The target is the tRNA methyltransferase TsaA from Actinomycetes: MSHPPAPLGADAVVPLSPIGYVVTDYARPQETPPQATLAYGDQGHVVLYEPYAGGLDGIAEGWYAWLLTWLHDQTEEETAPLQVVPRGWEGSGRTTGVYATRTPNRHNRIGLSLVRVREVKGNVLHFDGVDLVNGTPVLDIKPYSPTSDTPPESD

The starting design is a helical minibinder of 91 residues: SEHEEKYKYYKGTFSFLEHEIDMKSESQLTARYFSRVLRVLKKLIRMTEDLIENYDGDDDLDDEKELLEEMEELYEEAKDRKKEAKRKERQ

The predicted pose of the binder on its target:
């Protein structure tokens, strides 16, 4: 009788718009650390556009938060390789699939940074742990949940 | 200082856990959820104990000790709520 809704096809466009942007001291991608967690001590902030500013209510100092970003400076090309060479494999002839890596050079260029909240003031979230170029668009902010985001330990 | 930064973030993680519990409905407050809460709290308690134990300055650590006490209180509450949730889930 009924059937489940079909998944979107490969040609579908999923519309996104930024809610704000980061302000950091890094002007170019090669200046950034590989991961936010390697750069705690470096400070940045997210400036939310006015319509979204109320979404920061309830976020507190000392929380960890995921920043979901669009890494707009990675390439002008719309294609990204499906096979990549990690730094440890340079010269070996080995490759791996892009989704087995955290490389920013990927389809849709979604970035994922785990930052530490220092304070929220108005439309600005101040954070610690900067791995983003100044002006990088922010798509979403979600608190890190140690009950949901930590894999269970092996028993 | 490193001590103050650690305190701030341990307190922040604890406060998020309190916030998360507060937001959940009774149907979401399952025995499984409280098992995860207990694991998080056990780790936080250990880290806060280490923070107090490793401190080599002259300041009183009243805030840190109060935080530890709050963590221990929530730990005992979570144990009781897990047990209660388990009983209800068997019905």
């Amino acid at each position: 009788m009924s059937h489940p809704p079909a998944p979107l096809g490969a040609d579908a466009v999923v519309p996104l718009s930024p809610i704000g942007y980061v302000v950091t001291d890094y002007a170019r991608p090669q200046e950034t650390p590989p991961q936010a967690t390697l750069a705690y001590g470096d400070q940045g902030h997210v400036v939310l556009y006015e319509p979204y500013a109320g979404g920061l209510d309830g976020i507190a100092e000392g929380w960890y938060a995921w920043l979901l970003t669009w890494l707009h400076d990675q390439t002008e090309e719309e294609t990204a390789p499906l096979q990549v060479v990690p730094r440890g494999w340079e010269g070996s002839g080995r490759t791996t699939g892009v989704y087995a890596t955290r490389t920013p050079n990927r389809h849709n260029r979604i970035g994922l940074s785990l930052v530490r909240v220092r304070e929220v003031k108005g439309n600005v979230l101040h954070f610690d742990g900067v791995d983003l170029v100044n002006g990088t668009p922010v798509l979403d902010i979600k608190p890190y949940s140690p009950t949901s985001d930590t894999p269970p330990e092996s028993d | 200082s490193e001590h103050e930064e650690k305190y701030k973030y341990y307190k922040g993680t604890f406060s998020f856990l309190e916030h998360e519990i507060d937001m959940k409905s009774e149907s979401q407050l399952t025995a499984r959820y409280f098992s995860r809460v207990l694991r998080v709290l056990k780790k936080l308690i250990r880290m806060t104990e280490d923070l107090i134990e490793n401190y080599d300055g002259d300041d009183d650590l009243d805030d840190e000790k109060e935080l530890l006490e709050e963590m221990e209180e929530l730990y005992e509450e979570a144990k009781d709520r897990k047990k209660e949730a388990k009983r209800k889930e068997r019905q």

The site combines the target's strand residues Gly62, Trp63, Tyr64, Arg116 and Pro143 with a loop running through Tyr144, Ser145, Pro146 and Thr147. The binder's first helix spans both parts, while Tyr33, Arg36 and Val40 of its second helix meet the loop. All structures and effects described here are computed predictions, and binding has not been measured. Each variant mutates the incumbent, the best binder design so far.

## Variant 1

Gly12Ala, Phe16Arg and His19Leu alter three residues facing target Trp63, of which Phe16 also rests against target Pro143, Ser145 and Pro146. Predicted binding is greatly reduced. The binder has no reliable placement, perhaps because a charge is poorly tolerated among these rings.

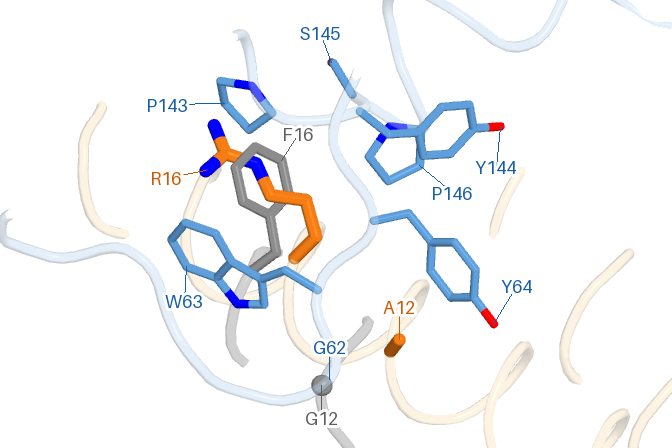
Phe16Arg and Gly12Ala near target Trp63 and Pro146, with old side chains gray, new ones orange and target residues blue. These views use one predicted model apiece and draw its polar contacts as dashes; the text follows the consensus of the predictions, so the two can differ.

## Variant 2

Glu5Trp, Tyr9Asn and Thr13Trp replace two residues beside target Arg116 and a threonine grazing target Tyr64 and Pro146. The combination is computed to be highly unfavorable. No dependable complex emerges, and two tryptophans may simply be too bulky here.

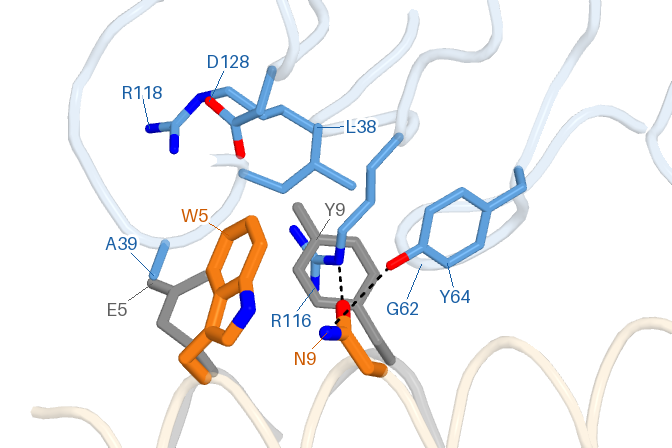
Tyr9Asn and Glu5Trp near target Tyr64 and Arg116.

## Variant 3

Phe16Gln removes the ring between target Trp63 and Pro146, while Met47Gln and Ala78Met lie off the interface. Predicted binding is reduced. Gln16 hydrogen-bonds to the backbone of target Tyr64 and Tyr144, which may not repay the lost aromatic packing, although the remote mutations could also matter.

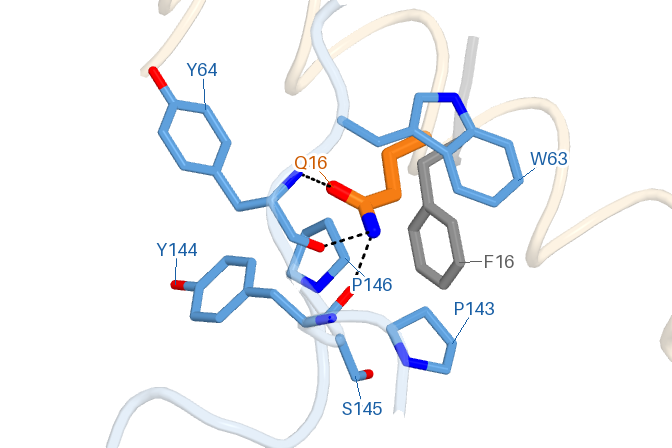
Phe16Gln among target Trp63, Tyr64 and Tyr144.

## Variant 4

Tyr9Lys, Thr13Ile and Phe16Asn change residues that respectively lean on target Arg116, graze target Tyr64 and lie against target Trp63. Predicted binding is improved, and this variant becomes the incumbent. Lys9 makes little contact, but Ile13 packs against target Tyr64 and Pro146, and Asn16 hydrogen-bonds to the backbone of target Tyr64 and Tyr144. A compact amide beside new hydrophobic packing plausibly explains the gain, though their contributions cannot be separated.

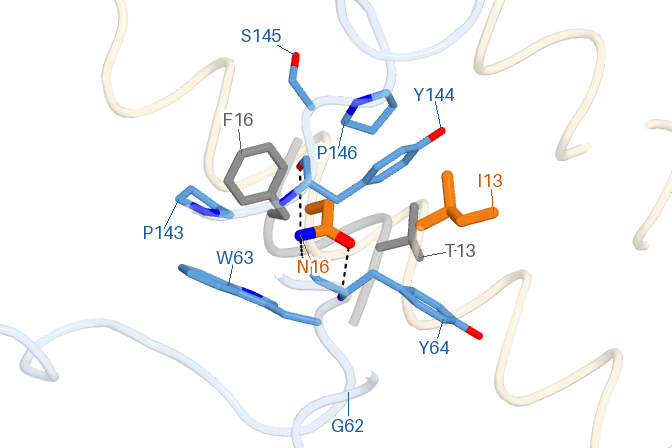
Phe16Asn and Thr13Ile with target Tyr64, Tyr144 and Pro146.

## Variant 5

Ser15Leu, Glu20Lys and Val40Leu replace a serine hydrogen-bonded to target Trp63, a glutamate bonded to target Ser145 and Thr147, and a valine against target Pro146. A much weaker binder is expected. Its position is uncertain, possibly because lysine cannot accept hydrogen bonds from the loop as glutamate can.

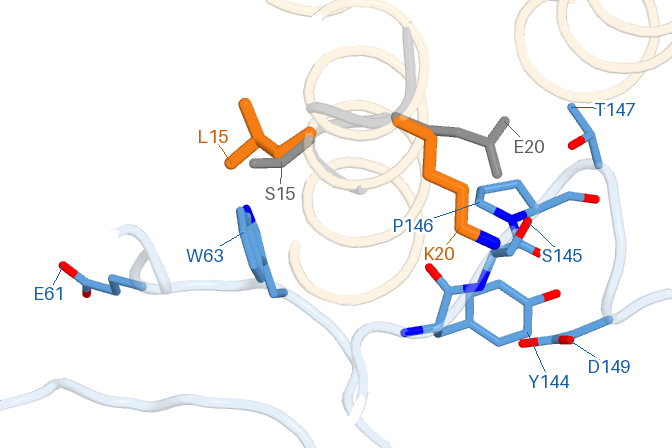
Glu20Lys and Ser15Leu, overlaid on the earlier pose, near target Trp63, Ser145 and Thr147.

## Variant 6

Lys9Phe alters a marginal contact, Glu20His the partner of target Ser145 and Thr147, and Lys43Asn a salt bridge to target Glu153. Predicted binding falls sharply. No convincing arrangement is found, consistent with losing two polar anchors at once.

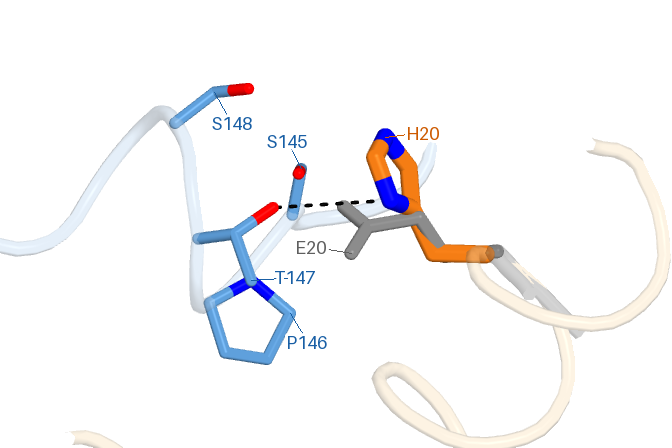
Glu20His beside target Ser145 and Thr147.

## Variant 7

Gly12Ala, Asn16Tyr and Lys43Arg change the glycine near target Gly62, the backbone-binding amide and the partner of target Glu153. Together they are computed to be strongly unfavorable. Arg43 keeps the salt bridge, and Ala12 and Tyr16 both pack against the target, so the missing backbone hydrogen bonds are a likely cause.

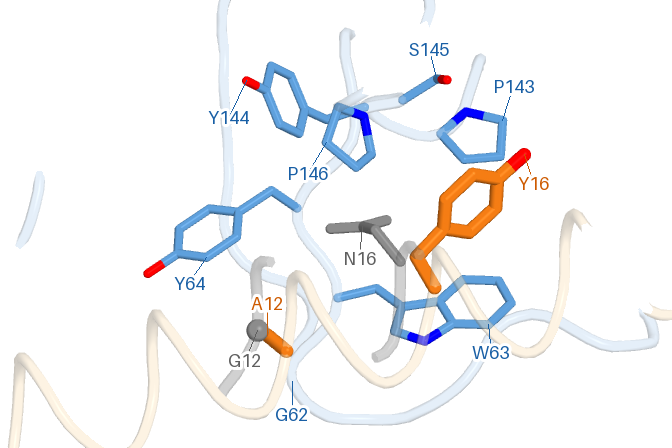
Asn16Tyr and Gly12Ala near target Gly62, Trp63 and Tyr144.

## Variant 8

Lys8Leu replaces a positive charge close to target Arg116, and Ser15Ile a hydrogen-bond partner of target Trp63. The variant is expected to be a stronger binder and becomes the incumbent. Leu8 and Ile15 pack against those same residues, and binder Arg39 gains a salt bridge to target Asp155. Relief of charge repulsion and nonpolar cover for the indole ring may both contribute.

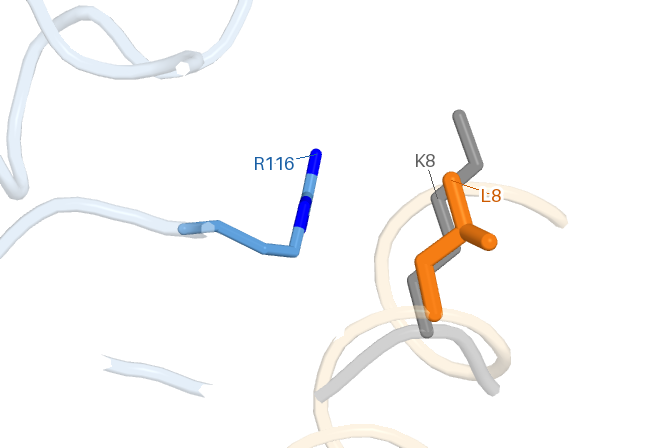
Lys8Leu beside target Arg116.

## Variant 9

Glu5Leu, Leu17Val and Glu20Gln affect, respectively, a salt bridge to target Arg116, packing against target Pro146, and hydrogen bonds to target Ser145 and Thr147. Predicted binding is much reduced. Val17 still meets the proline, but Leu5 loses contact and Gln20 holds only the serine, suggesting that one or both carboxylates matter.

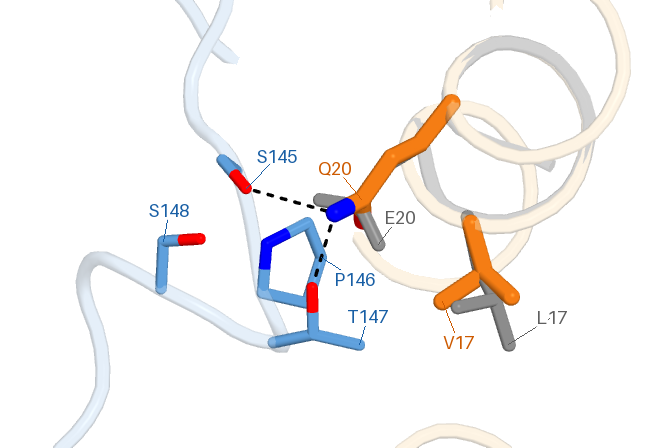
Glu20Gln and Leu17Val along target Ser145, Pro146 and Thr147.

## Variant 10

Leu8Lys and Asn16Arg replace the neighbor of target Arg116 and the backbone-binding amide, with Ala31Val outside the interface. The set is computed to be very unfavorable. The binder shifts, the backbone bonds disappear and like charges meet again at position 8. Arginine is probably too long for the space asparagine occupies.

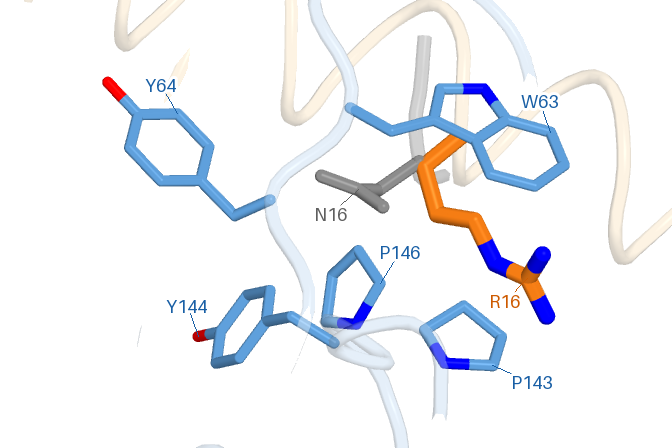
Asn16Arg among target Trp63, Pro143 and Pro146.

## Variant 11

Arg36Gln changes a second-helix residue lying against target Thr147, while Lys42Arg and Ala78Met involve no persistent target contact. Predicted binding improves, and all three are carried forward. Gln36 keeps the threonine contact, and binder Ile15 now also reaches target Gly62, but these small differences do not clearly explain the gain.

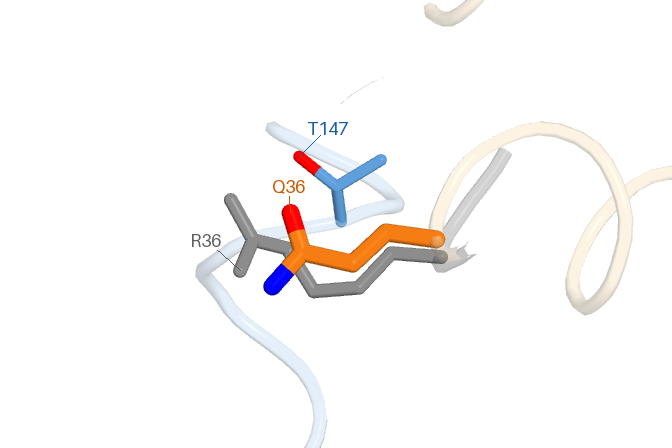
Arg36Gln beside target Thr147.

## Variant 12

Ile15Ser, Asn16Gln and Gln36Arg alter contacts with target Trp63, Tyr144 and Thr147, respectively. The result is expected to be a far weaker binder. Ser15 only brushes the tryptophan, and binder Leu8 leaves target Arg116. Gln16 retains both backbone bonds but loses target Pro146, suggesting that these bonds need close packing around them.

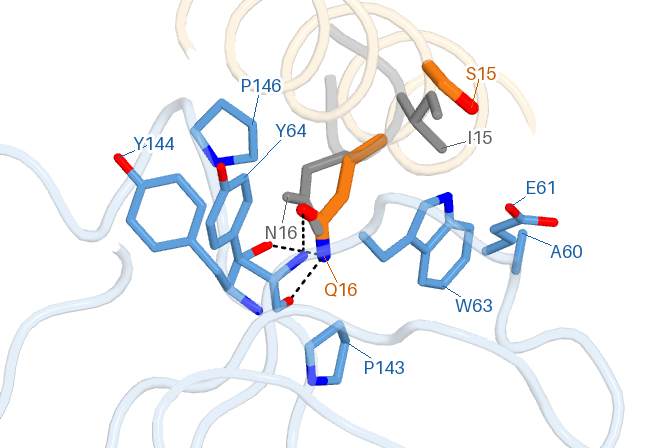
Asn16Gln and Ile15Ser near target Trp63, Tyr64 and Tyr144.

## Variant 13

Lys9Asp reverses a charge lightly touching target Arg116, and Asn16Ala truncates the amide bridging target Tyr64 and Tyr144. Predicted binding drops steeply. The binder cannot be placed with confidence, plausibly because a methyl group cannot form that bridge.

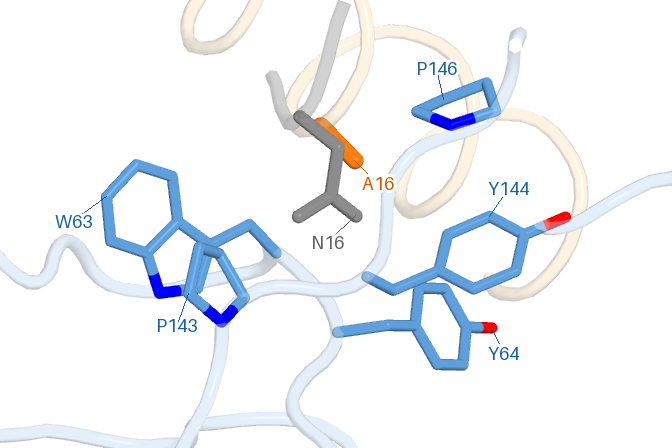
Asn16Ala near target Tyr64 and Tyr144.

## Variant 14

Ile15Val trims the side chain against target Trp63, while Asn16Phe and Glu20Leu replace hydrogen-bond partners of the target loop. These mutations are computed to be severely unfavorable. No clear binding mode remains, probably because nonpolar side chains leave the loop's polar groups unpaired.

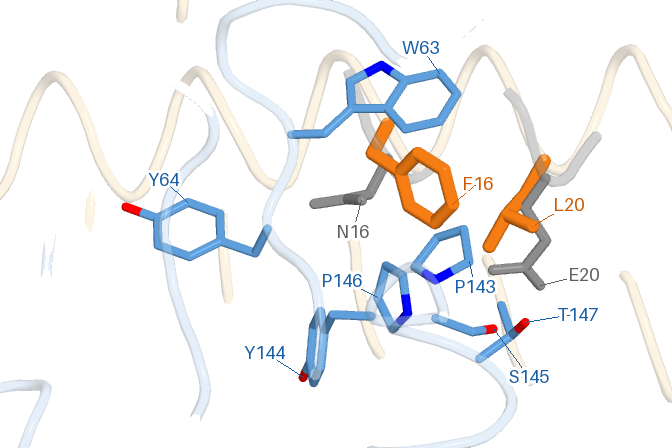
Asn16Phe and Glu20Leu with target Trp63, Ser145 and Thr147.

## Variant 15

Leu8Trp and His19Gln change residues packed against target Arg116 and Trp63, and Val37Gln one skimming target Thr147. Predicted binding is greatly reduced. Those contacts persist, but binder Glu5 loses its salt bridge, and binder Glu20 and Tyr33 stop packing against the threonine. The bulky tryptophan may disturb how the helices sit.

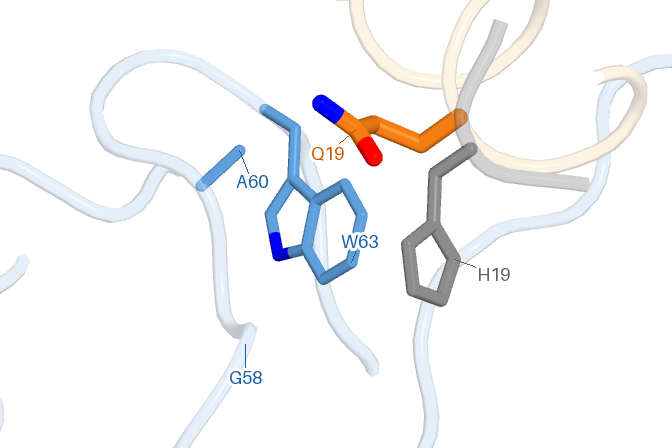
His19Gln near target Ala60 and Trp63.

## Variant 16

Leu8Thr and Leu17Ile replace leucines against target Arg116 and Pro146, and Gly12Asp adds a side chain facing target Gly62, Trp63 and Tyr64. A much weaker binder is expected. Its placement is unresolved, and burying a carboxylate against the strand may be responsible.

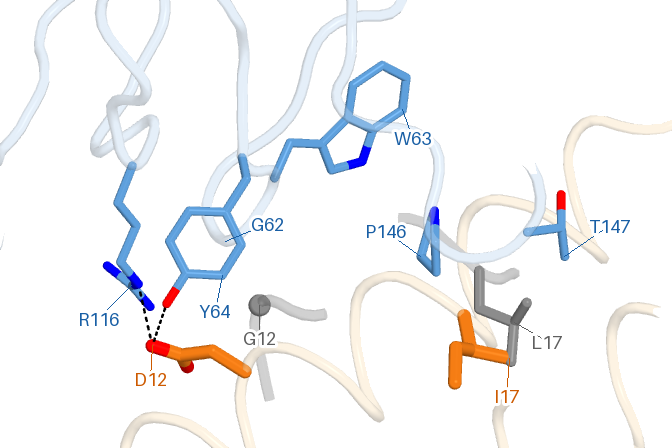
Gly12Asp and Leu17Ile near target Gly62, Tyr64 and Pro146.

## Variant 17

Lys9Ile changes a glancing contact with target Tyr64 and Arg116, and Val40Thr a residue resting on target Pro146. The pair is computed to be highly unfavorable. Both new residues make scant contact, and binder Ile13 loses target Tyr64. Threonine resembles valine in shape, but its hydroxyl probably suits the proline ring less.

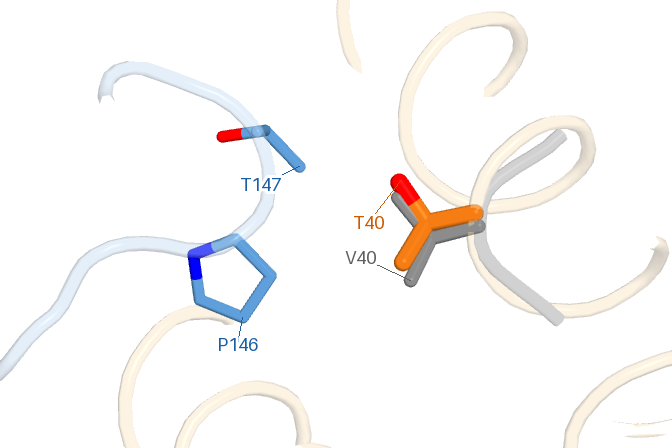
Val40Thr beside target Pro146 and Thr147.

## Variant 18

Leu8Lys, Ile15Ser and Asn16Phe restore starting residues at positions contacting target Arg116, Trp63 and Tyr144, respectively. Predicted binding is sharply reduced. Ser15 regains its hydrogen bond and Phe16 packs broadly, but this apparently cannot offset losing the backbone bonds and the nonpolar contacts of binder positions 8, 15 and 17.

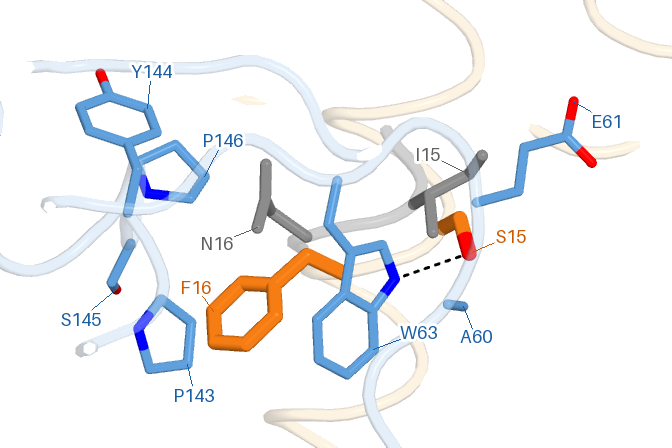
Asn16Phe and Ile15Ser near target Trp63, Tyr144 and Pro146.

## The resulting interface

Variant 11 is the best design overall, with predicted binding far improved over the start: SEHEEKYLKYKGIFINLEHEIDMKSESQLTARYFSQVLRVLRKLIRMTEDLIENYDGDDDLDDEKELLEEMEELYEEMKDRKKEAKRKERQ

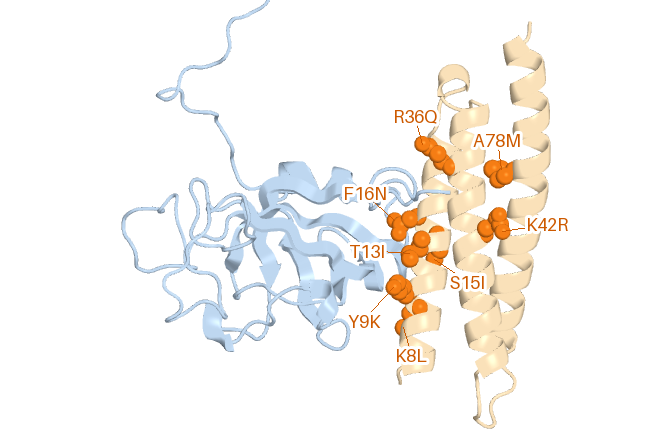
The final complex, with the target pale blue, the binder pale orange and side chains differing from the start as orange spheres.

In this confidently modelled interface, the predictions favor two polar anchors on the binder: a short amide, Asn16, bridging the backbone of target Tyr64 and Tyr144, and a carboxylate, Glu20, holding target Ser145 and Thr147. Aliphatic side chains are favored around them, with Leu8 against target Arg116, Ile15 on target Trp63, and Ile13, Leu17 and Val40 surrounding target Pro146. Binder His19 adds cover for target Trp63, Tyr33 and Gln36 flank target Thr147, and at the edges Glu5 and Lys43 pair with target Arg116 and Glu153.

Because every variant combines mutations, preferences at single positions remain inferences. With that caution, the predictions favor keeping glycine at binder position 12, and disfavor a positive charge at 8, a longer or truncated side chain at 16, loss of the carboxylate at 20, and a polar replacement for the valine at 40.